# Editing a minibinder against elongation factor 1-delta

Elongation factor 1-delta is a nucleotide exchange factor in eukaryotic protein synthesis. The site considered here combines strand residues, including Lys73, Gln141, Ser142 and Asp144, with loops bearing the aromatic Trp75 and Tyr108 and the acidic Asp76, Glu78, Glu137 and Asp138. A helix contributes Asp127, Glu130 and Thr134.

Target sequence: MLISPVSSQAVTVQSVKVENGGDDDDDMDLFGSDEEEDEEAERLKEERIAAYAAKKSKKPALIAKSSILLDVKPWDDETDMSKLEECVRSVVADGLLWGQSKLVPVGYGIKKLQIGCVVEDDKVGTDLLEEEITKFEDYVQSVDVAAFNKI

The binder has 88 residues and meets the site with its second and third helices.

Starting binder sequence: GVEELVKRMIKEMFEALIERAIELRKIEDKEERRRGLKEKSDIEMFALHKFVKSIDDPEERKRAIKEVKKFRRKEKKLIRILLKILDR

Computed backbone of the complex, before any changes:
């Protein structure tokens, strides 16, 4: 009996808290973090840690800047990576400068876009970049910070 | 139908991610744990997306793709929570 060969990769229904109800919102509501303060609190916490580290460096910088390397992954091997890069570079914010990029293989015939940028720390955070880039849902599956360095 | 199958696949991916997090508990390096969990998520998401793109009926395919994208947004938040738990 072949009920669903597609589910062969994850037939682990032992802890099924995520019963059918709420395929739209309820089964993910365990951590419905998008409706609560978790998301905002996390962002604020990260900003505070970065500010503390800059203060501890004792470098009197007129404008604090950081170099960020992002990994932007497509949905599949058919995704137009040139268009994906165009989408990423279309994100504009005061204090944001895009730099060089390259395509890096990640397996399964899929490549990720690895792109650098320089940001002014008090104007542009990594959360903003991730949120704006992931809005291009037709091209972008995920965005991750590959490197983050104070300049 | 297809909608129900996609929901079942999503549920199985959610459970598999939790199981992977449990496995990663044995790894001391924080960045290695983070990478392992994200790799598991990315690999399974590629497979799920490839499956829903193969759906013949255009309207079912469109709805399924939308569901996958919605799940990805929620999964990213789940991964952050799981990593916080692992780091404690």
């Amino acid at each position: 009996m072949l009920i669903s060969p597609v589910s062969s990769q994850a037939v682990t229904v032992q802890s099924v808290k995520v019963e059918n109800g709420g395929d739209d919102d309820d089964d993910m509501d365990l951590f419905g973090s998008d409706e609560e303060e978790d998301e905002e609190a996390e962002r604020l916490k990260e900003e505070r840690i970065a500010a503390y580290a800059a203060k501890k460096s004792k470098k009197p910088a007129l404008i604090a800047k950081s170099s960020i390397l992002l990994d932007v992954k497509p949905w599949d091997d058919e995704t137009d990576m040139s268009k994906l890069e165009e989408c990423v570079r279309s994100v504009v914010a005061d204090g944001l400068l895009w730099g060089q990029s390259k395509l890096v293989p990640v397996g399964y015939g899929i490549k990720k876009l690895q792109i650098g940028c320089v940001v002014e720390d008090d104007k542009v955070g990594t959360d903003l970049l991730e949120e704006e880039i992931t809005k291009f849902e037709d091209y972008v599956q995920s965005v991750d910070v590959a490197a983050f360095n104070k300049i | 139908g297809v909608e129900e199958l996609v929901k079942r696949m999503i549920k199985e991916m959610f459970e598999a991610l939790i199981e992977r997090a449990i496995e990663l508990r044995k790894i001391e390096d924080k960045e290695e744990r983070r990478r392992g969990l994200k790799e598991k998520s990315d690999i399974e998401m590629f497979a799920l997306h490839k499956f829903v793109k193969s759906i013949d009926d255009p309207e079912e395919r469109k709805r399924a793709i939308k569901e996958v994208k919605k799940f990805r947004r929620k999964e990213k938040k789940l991964i952050r929570i799981l990593l916080k738990i692992l780091d404690r």

Every structure and outcome here reflects a computed picture of the interface, with nothing measured at the bench. All edits are in the binder, and each design is made from and compared with the current lead, initially the starting sequence.

## Around target Trp75 and its acidic loop

The first design combines Glu12→Asp, Phe14→Tyr, Arg34→Lys and Val68→Ala, and is predicted to be strongly deleterious. Beforehand, binder Val68 rests against target Trp75, binder Arg34 grazes target Asp144 and Val145, and positions 12 and 14 make no lasting contact. The edited binder cannot be placed reliably, and no single edit can be blamed.

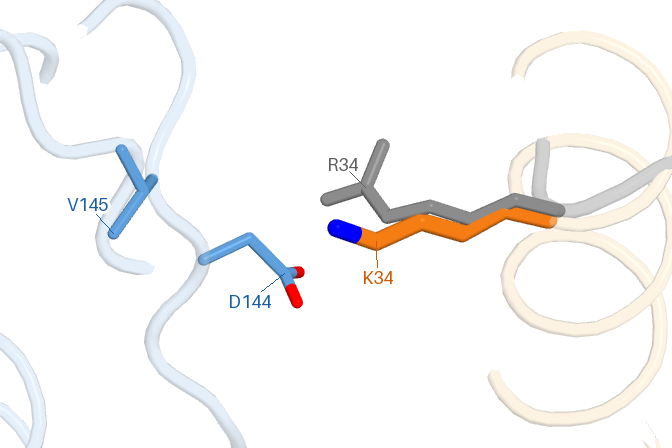
Arg34→Lys, overlaid on the earlier pose, with the old side chain gray, the new one orange and target Asp144 and Val145 blue. These views use one predicted model apiece and draw its polar contacts as dashes; a bond that most other predictions lack is treated as absent in the text.

Lys7→Met, His49→Phe, Lys53→Tyr and Phe71→Tyr together come out far behind in the prediction. Phenylalanine cannot keep the hydrogen bond from binder His49 to target Asp76, nor tyrosine the salt bridges from binder Lys53 to target Asp76 and Glu78. These losses may contribute, but the new binding geometry is uncertain.

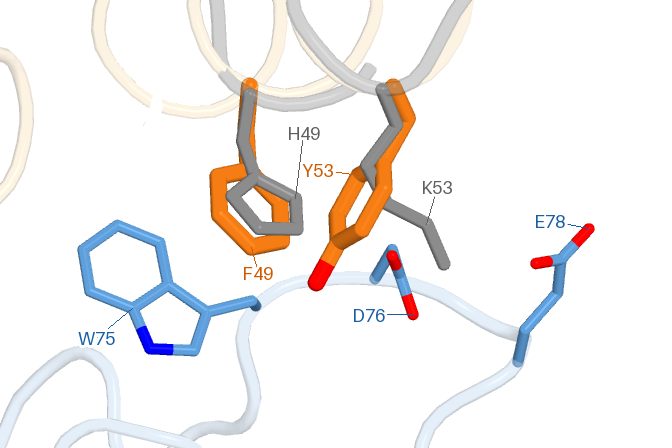
Lys53→Tyr and His49→Phe, overlaid on the earlier pose, with target Trp75, Asp76 and Glu78.

## Along the target's strands

A design with Glu12→Leu, Ala16→Val, Glu39→Asp and Asp42→Ser is predicted to be beneficial. The binder shifts, and its Asp39 takes over the salt bridge to target Lys73 from position 42. Binder Ser42 lies against that lysine and hydrogen-bonds to target Gln141, while positions 12 and 16 stay out of contact. Removing a negative charge near target Asp144 may help, though no edit is isolated. All four pass into the current lead.

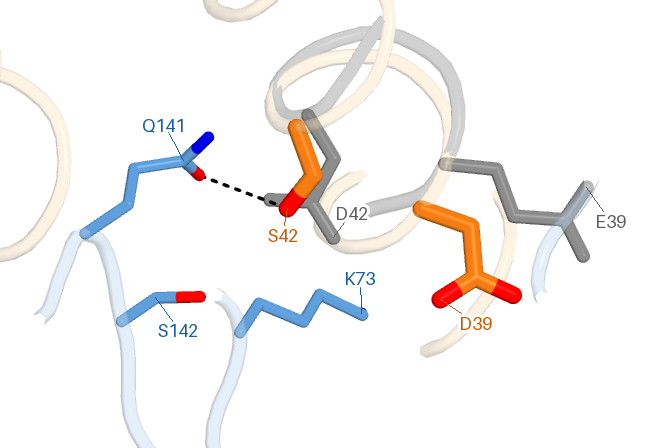
Asp42→Ser and Glu39→Asp with target Lys73, Gln141 and Ser142.

Met45→Ala alone is predicted to be strongly deleterious. The methionine nestles against target Trp75 and Gln141, and with alanine no dependable arrangement emerges. Its long nonpolar side chain probably fills space that a methyl group leaves empty.

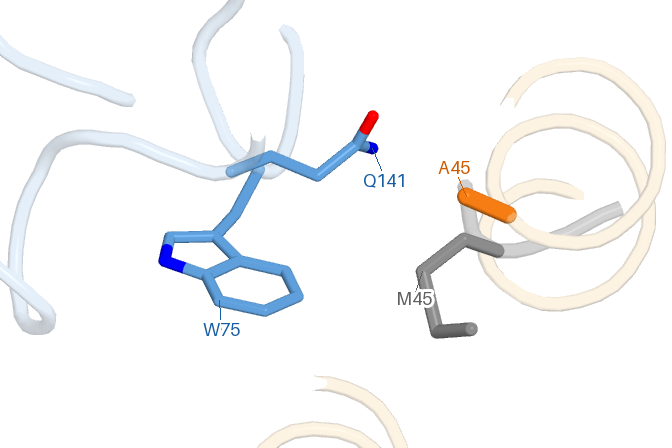
Met45→Ala with target Trp75 and Gln141.

Lys76→Leu comes out ahead in the prediction and joins the current lead. A hydrogen bond to the backbone of target Gln141 gives way to packing against target Ser142, suggesting that a nonpolar side chain suits this spot. Elsewhere, binder Lys38 gains a salt bridge to target Glu130, and binder Arg73 loses its bridge to target Glu137.

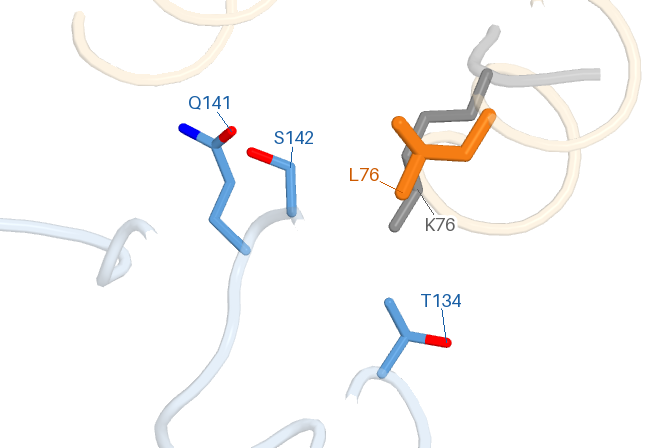
Lys76→Leu with target Thr134, Gln141 and Ser142.

With Ser42→Asp, Phe46→Leu, Lys69→Arg and Arg72→Gln, the design falls far behind in the prediction. In the current lead, binder Phe46 touches target Lys73, Trp75, Val106, Ile110 and Gln141, and binder Ser42 and Arg72 hydrogen-bond to that glutamine. Losing the ring or those bonds could matter, but the new complex is too uncertain to tell.

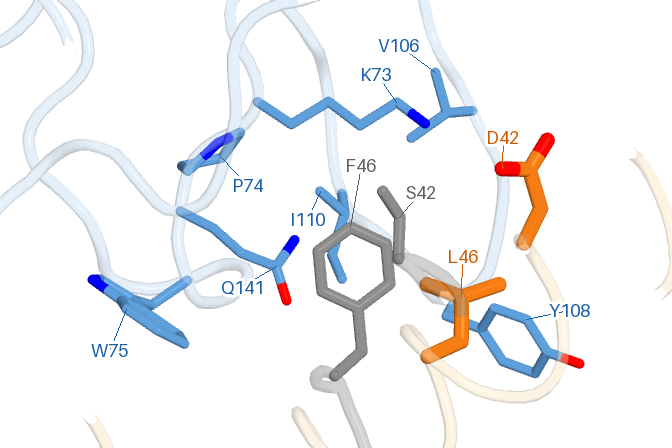
Phe46→Leu and Ser42→Asp with target residues including Lys73, Trp75, Val106, Ile110 and Gln141.

Pairing Phe46→Arg with Leu76→His is predicted to be strongly deleterious. Binder Arg46 hydrogen-bonds to target Gln141 and the backbone of target Pro74, but gives up the nonpolar target residues Val106 and Ile110. Binder His76 leaves target Ser142 and only brushes the target's helix. The new polar contacts apparently fail to repay the lost packing.

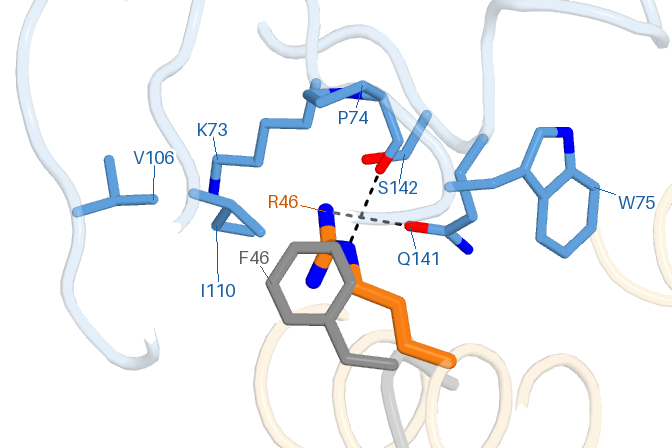
Phe46→Arg with target residues including Pro74, Trp75, Val106, Ile110 and Gln141.

## The target's helix and Tyr108 loop

Arg80→Gln is predicted to be neutral and is not kept. Salt bridges to target Asp127, Glu130 and Glu131 are replaced by a hydrogen bond to target Glu130, so a positive charge seems dispensable here.

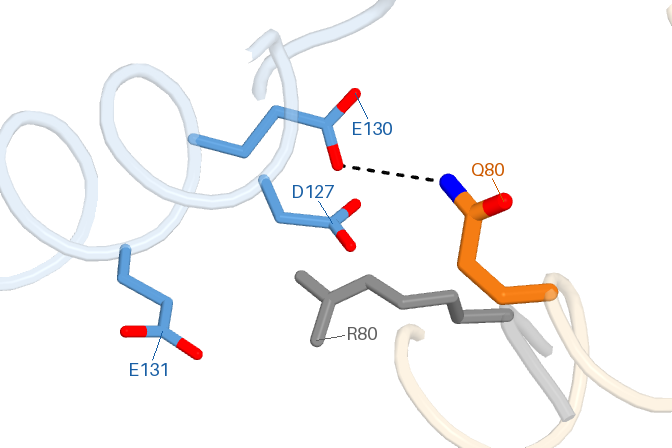
Arg80→Gln with target Asp127, Glu130 and Glu131.

The combination of Arg34→Gln, Ser42→His, Ile43→Phe and Arg80→His comes out far behind in the prediction. Binder Phe43 still meets target Tyr108, binder His80 hydrogen-bonds to target Glu130, and position 34 loses only a glancing contact. Binder His42 lacks serine's hydrogen bonds to target Gln141 and Ser142, making this bulkier residue a plausible but unproven cause.

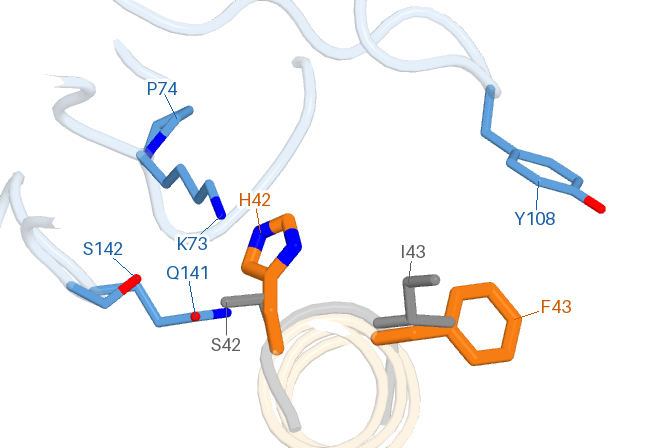
Ser42→His and Ile43→Phe with target Lys73, Pro74, Tyr108, Gln141 and Ser142.

## Target Trp75 and the loop before Gln141

Arg73→Ser is predicted to be deleterious. The arginine lies against target Thr134 and hydrogen-bonds to the target backbone at Thr134 and Val140. Serine makes no persistent contact, presumably because it is too short.

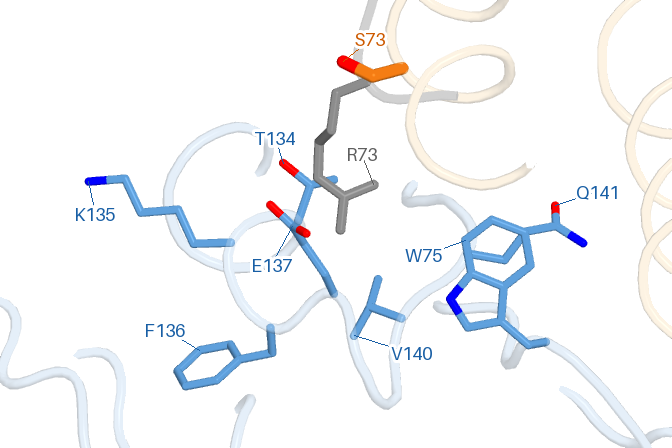
Arg73→Ser with target residues including Thr134, Val140 and Gln141.

Lys69→Tyr with Arg72→Ser puts the design far behind in the prediction. Both positions still touch target Trp75, but the salt bridge from position 69 to target Asp138 becomes a hydrogen bond. Binder Ser72 bonds to the backbone of target Gln141 without arginine's packing there. Removing positive charges beside an acidic loop may explain the cost.

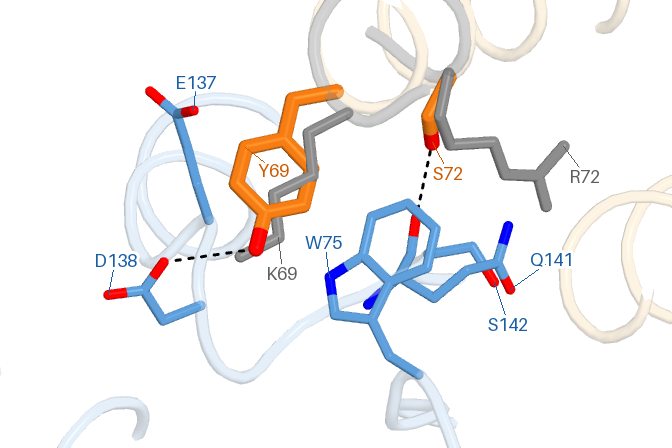
Lys69→Tyr and Arg72→Ser with target Trp75, Glu137, Asp138, Gln141 and Ser142.

Ile43→Met with Lys69→Arg is predicted to be beneficial, and both edits enter the current lead. Like their predecessors, binder Met43 rests on target Tyr108, and binder Arg69 lies against target Trp75 while forming a salt bridge with target Asp138. These unchanged partners do not explain the gain.

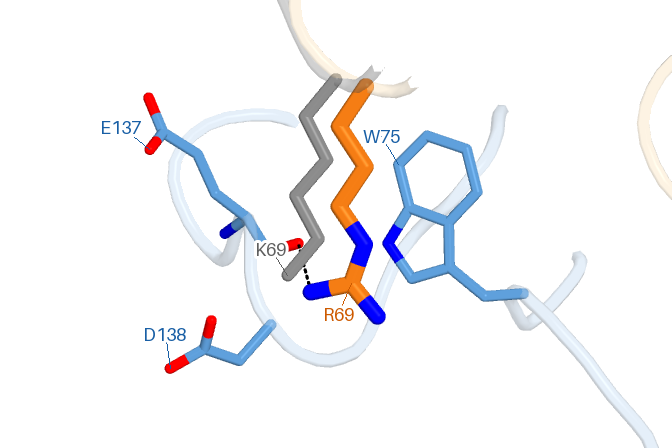
Lys69→Arg with target Trp75, Glu137 and Asp138.

A design carrying Lys53→Ala and Arg72→Glu is predicted to be strongly deleterious. Alanine cannot form lysine's salt bridges to target Asp76 and Glu78, and glutamate reverses the charge of a residue lying against target Trp75 and Gln141. No trustworthy placement results, perhaps because both edits make the binder more negative against an acidic surface.

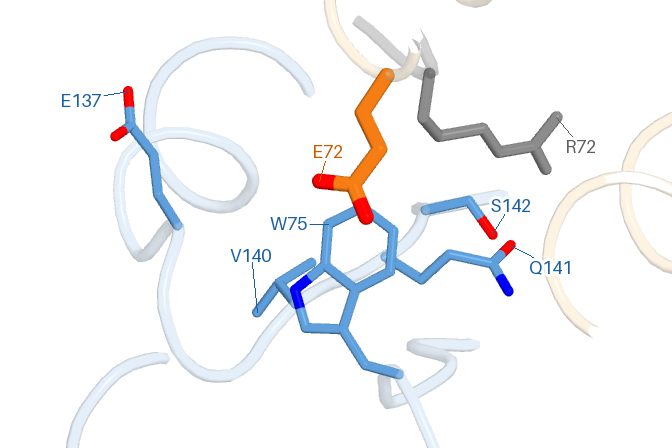
Arg72→Glu, overlaid on the earlier pose, with target Trp75, Glu137, Val140, Gln141 and Ser142.

His49→Tyr comes out level in the prediction, so histidine stays. Tyrosine keeps the contact with target Trp75 and adds packing against target Asp76, while binder Ser42 and Phe46 lose some contact with target Gln141. Either polar ring appears acceptable.

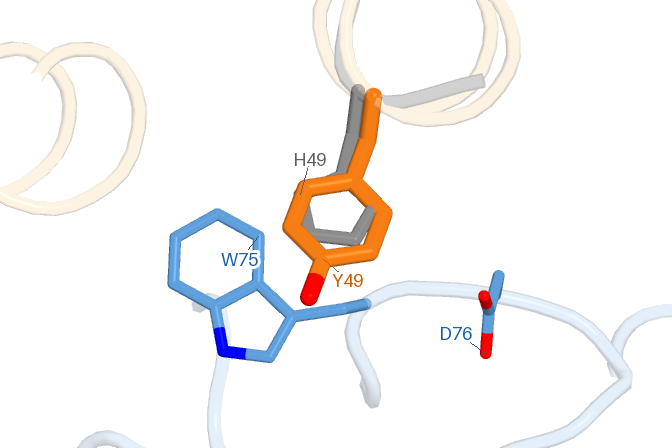
His49→Tyr with target Trp75 and Asp76.

Arg69→Ile comes out behind in the prediction. Isoleucine sits against target Trp75 and Glu137 but cannot keep the salt bridge to target Asp138. This suggests that the position benefits from charge as well as packing.

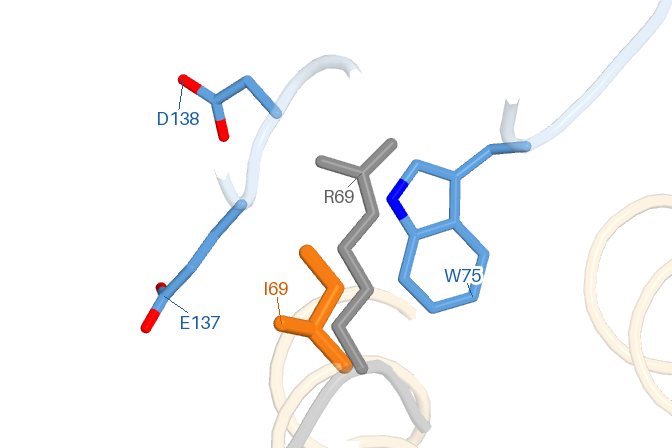
Arg69→Ile with target Trp75, Glu137 and Asp138.

## The acidic rim

Together, Lys38→Glu, Lys53→Ala, Arg69→Lys and Arg72→Ala are predicted to be strongly deleterious. They remove the positive partners of target Asp144, Asp76 and Glu78, along with the arginine against target Trp75 and Gln141. The binder's position is unresolved, but a poorer charge match is a reasonable inference.

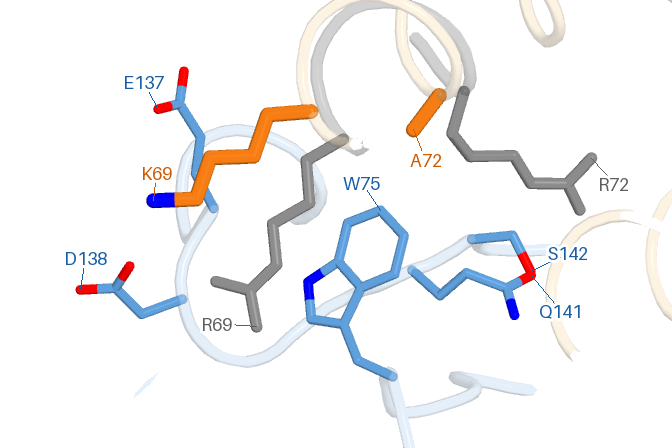
Arg72→Ala and Arg69→Lys, overlaid on the earlier pose, with target Trp75, Glu137, Asp138, Gln141 and Ser142.

Lys38→Asn with Val68→Leu is predicted to be neutral, and neither edit is kept. Asparagine stays against target Asp144 without the salt bridge, and position 68 has no stable contact before or after. That bridge appears optional in this setting.

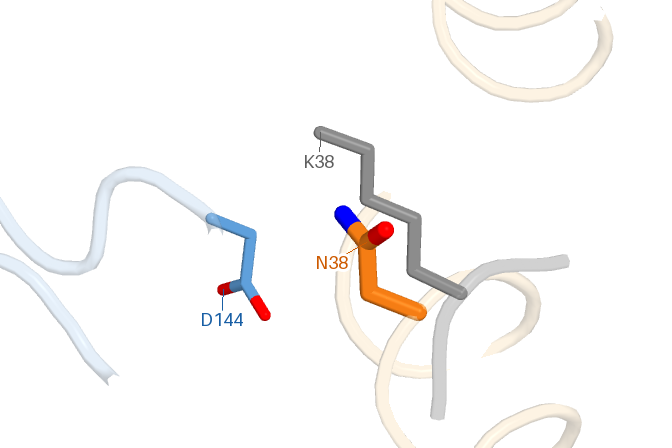
Lys38→Asn with target Asp144.

Arg80→Lys leaves the prediction about even, and the current lead stands. Lysine retains the salt bridge to target Glu130 and also pairs with target Asp127, without evident benefit.

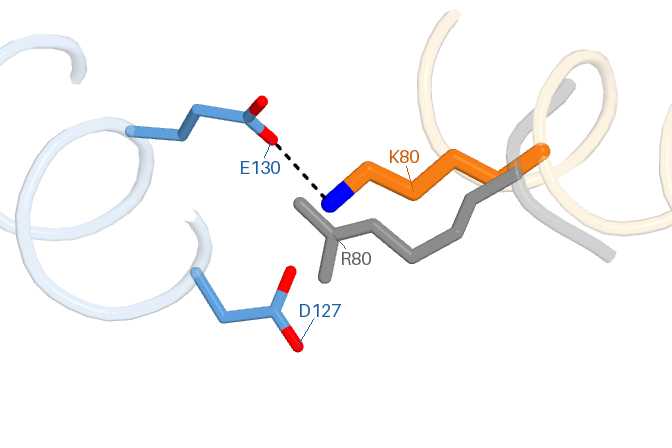
Arg80→Lys with target Asp127 and Glu130.

## The whole interface

The best design overall carries Glu12→Leu, Ala16→Val, Glu39→Asp, Asp42→Ser, Ile43→Met, Lys69→Arg and Lys76→Leu. It comes out far ahead of the start in the prediction, with a confidently modelled interface.

Final binder sequence: GVEELVKRMIKLMFEVLIERAIELRKIEDKEERRRGLKDKSSMEMFALHKFVKSIDDPEERKRAIKEVRKFRRKELKLIRILLKILDR

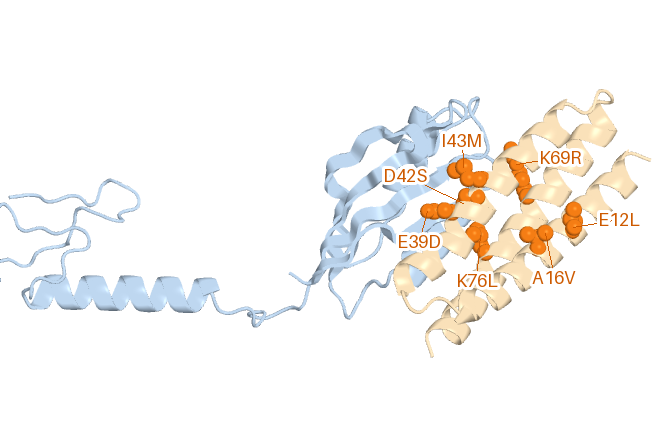
The final complex, with the target pale blue, the binder pale orange and side chains that differ from the start as orange spheres.

The predictions favor a binder that covers target Trp75 and Gln141 and offers positive charge to the neighboring acidic loops. Single edits support a long nonpolar side chain at binder position 45, leucine at 76, a positive residue at 69 and an arginine reaching the target backbone at 73. Combined edits suggest, less firmly, phenylalanine at 46, a small hydrogen-bonding residue at 42 alongside aspartate at 39, methionine at 43, and positive residues at 53 and 72.

Binder position 49 accepts histidine or tyrosine, 80 accepts arginine, lysine or glutamine, and 38 appears to tolerate asparagine. The predictions disfavor shortening binder Met45 or Arg73, as well as designs that trade central nonpolar packing for polar contacts or strip positive charge from positions 53, 69 and 72.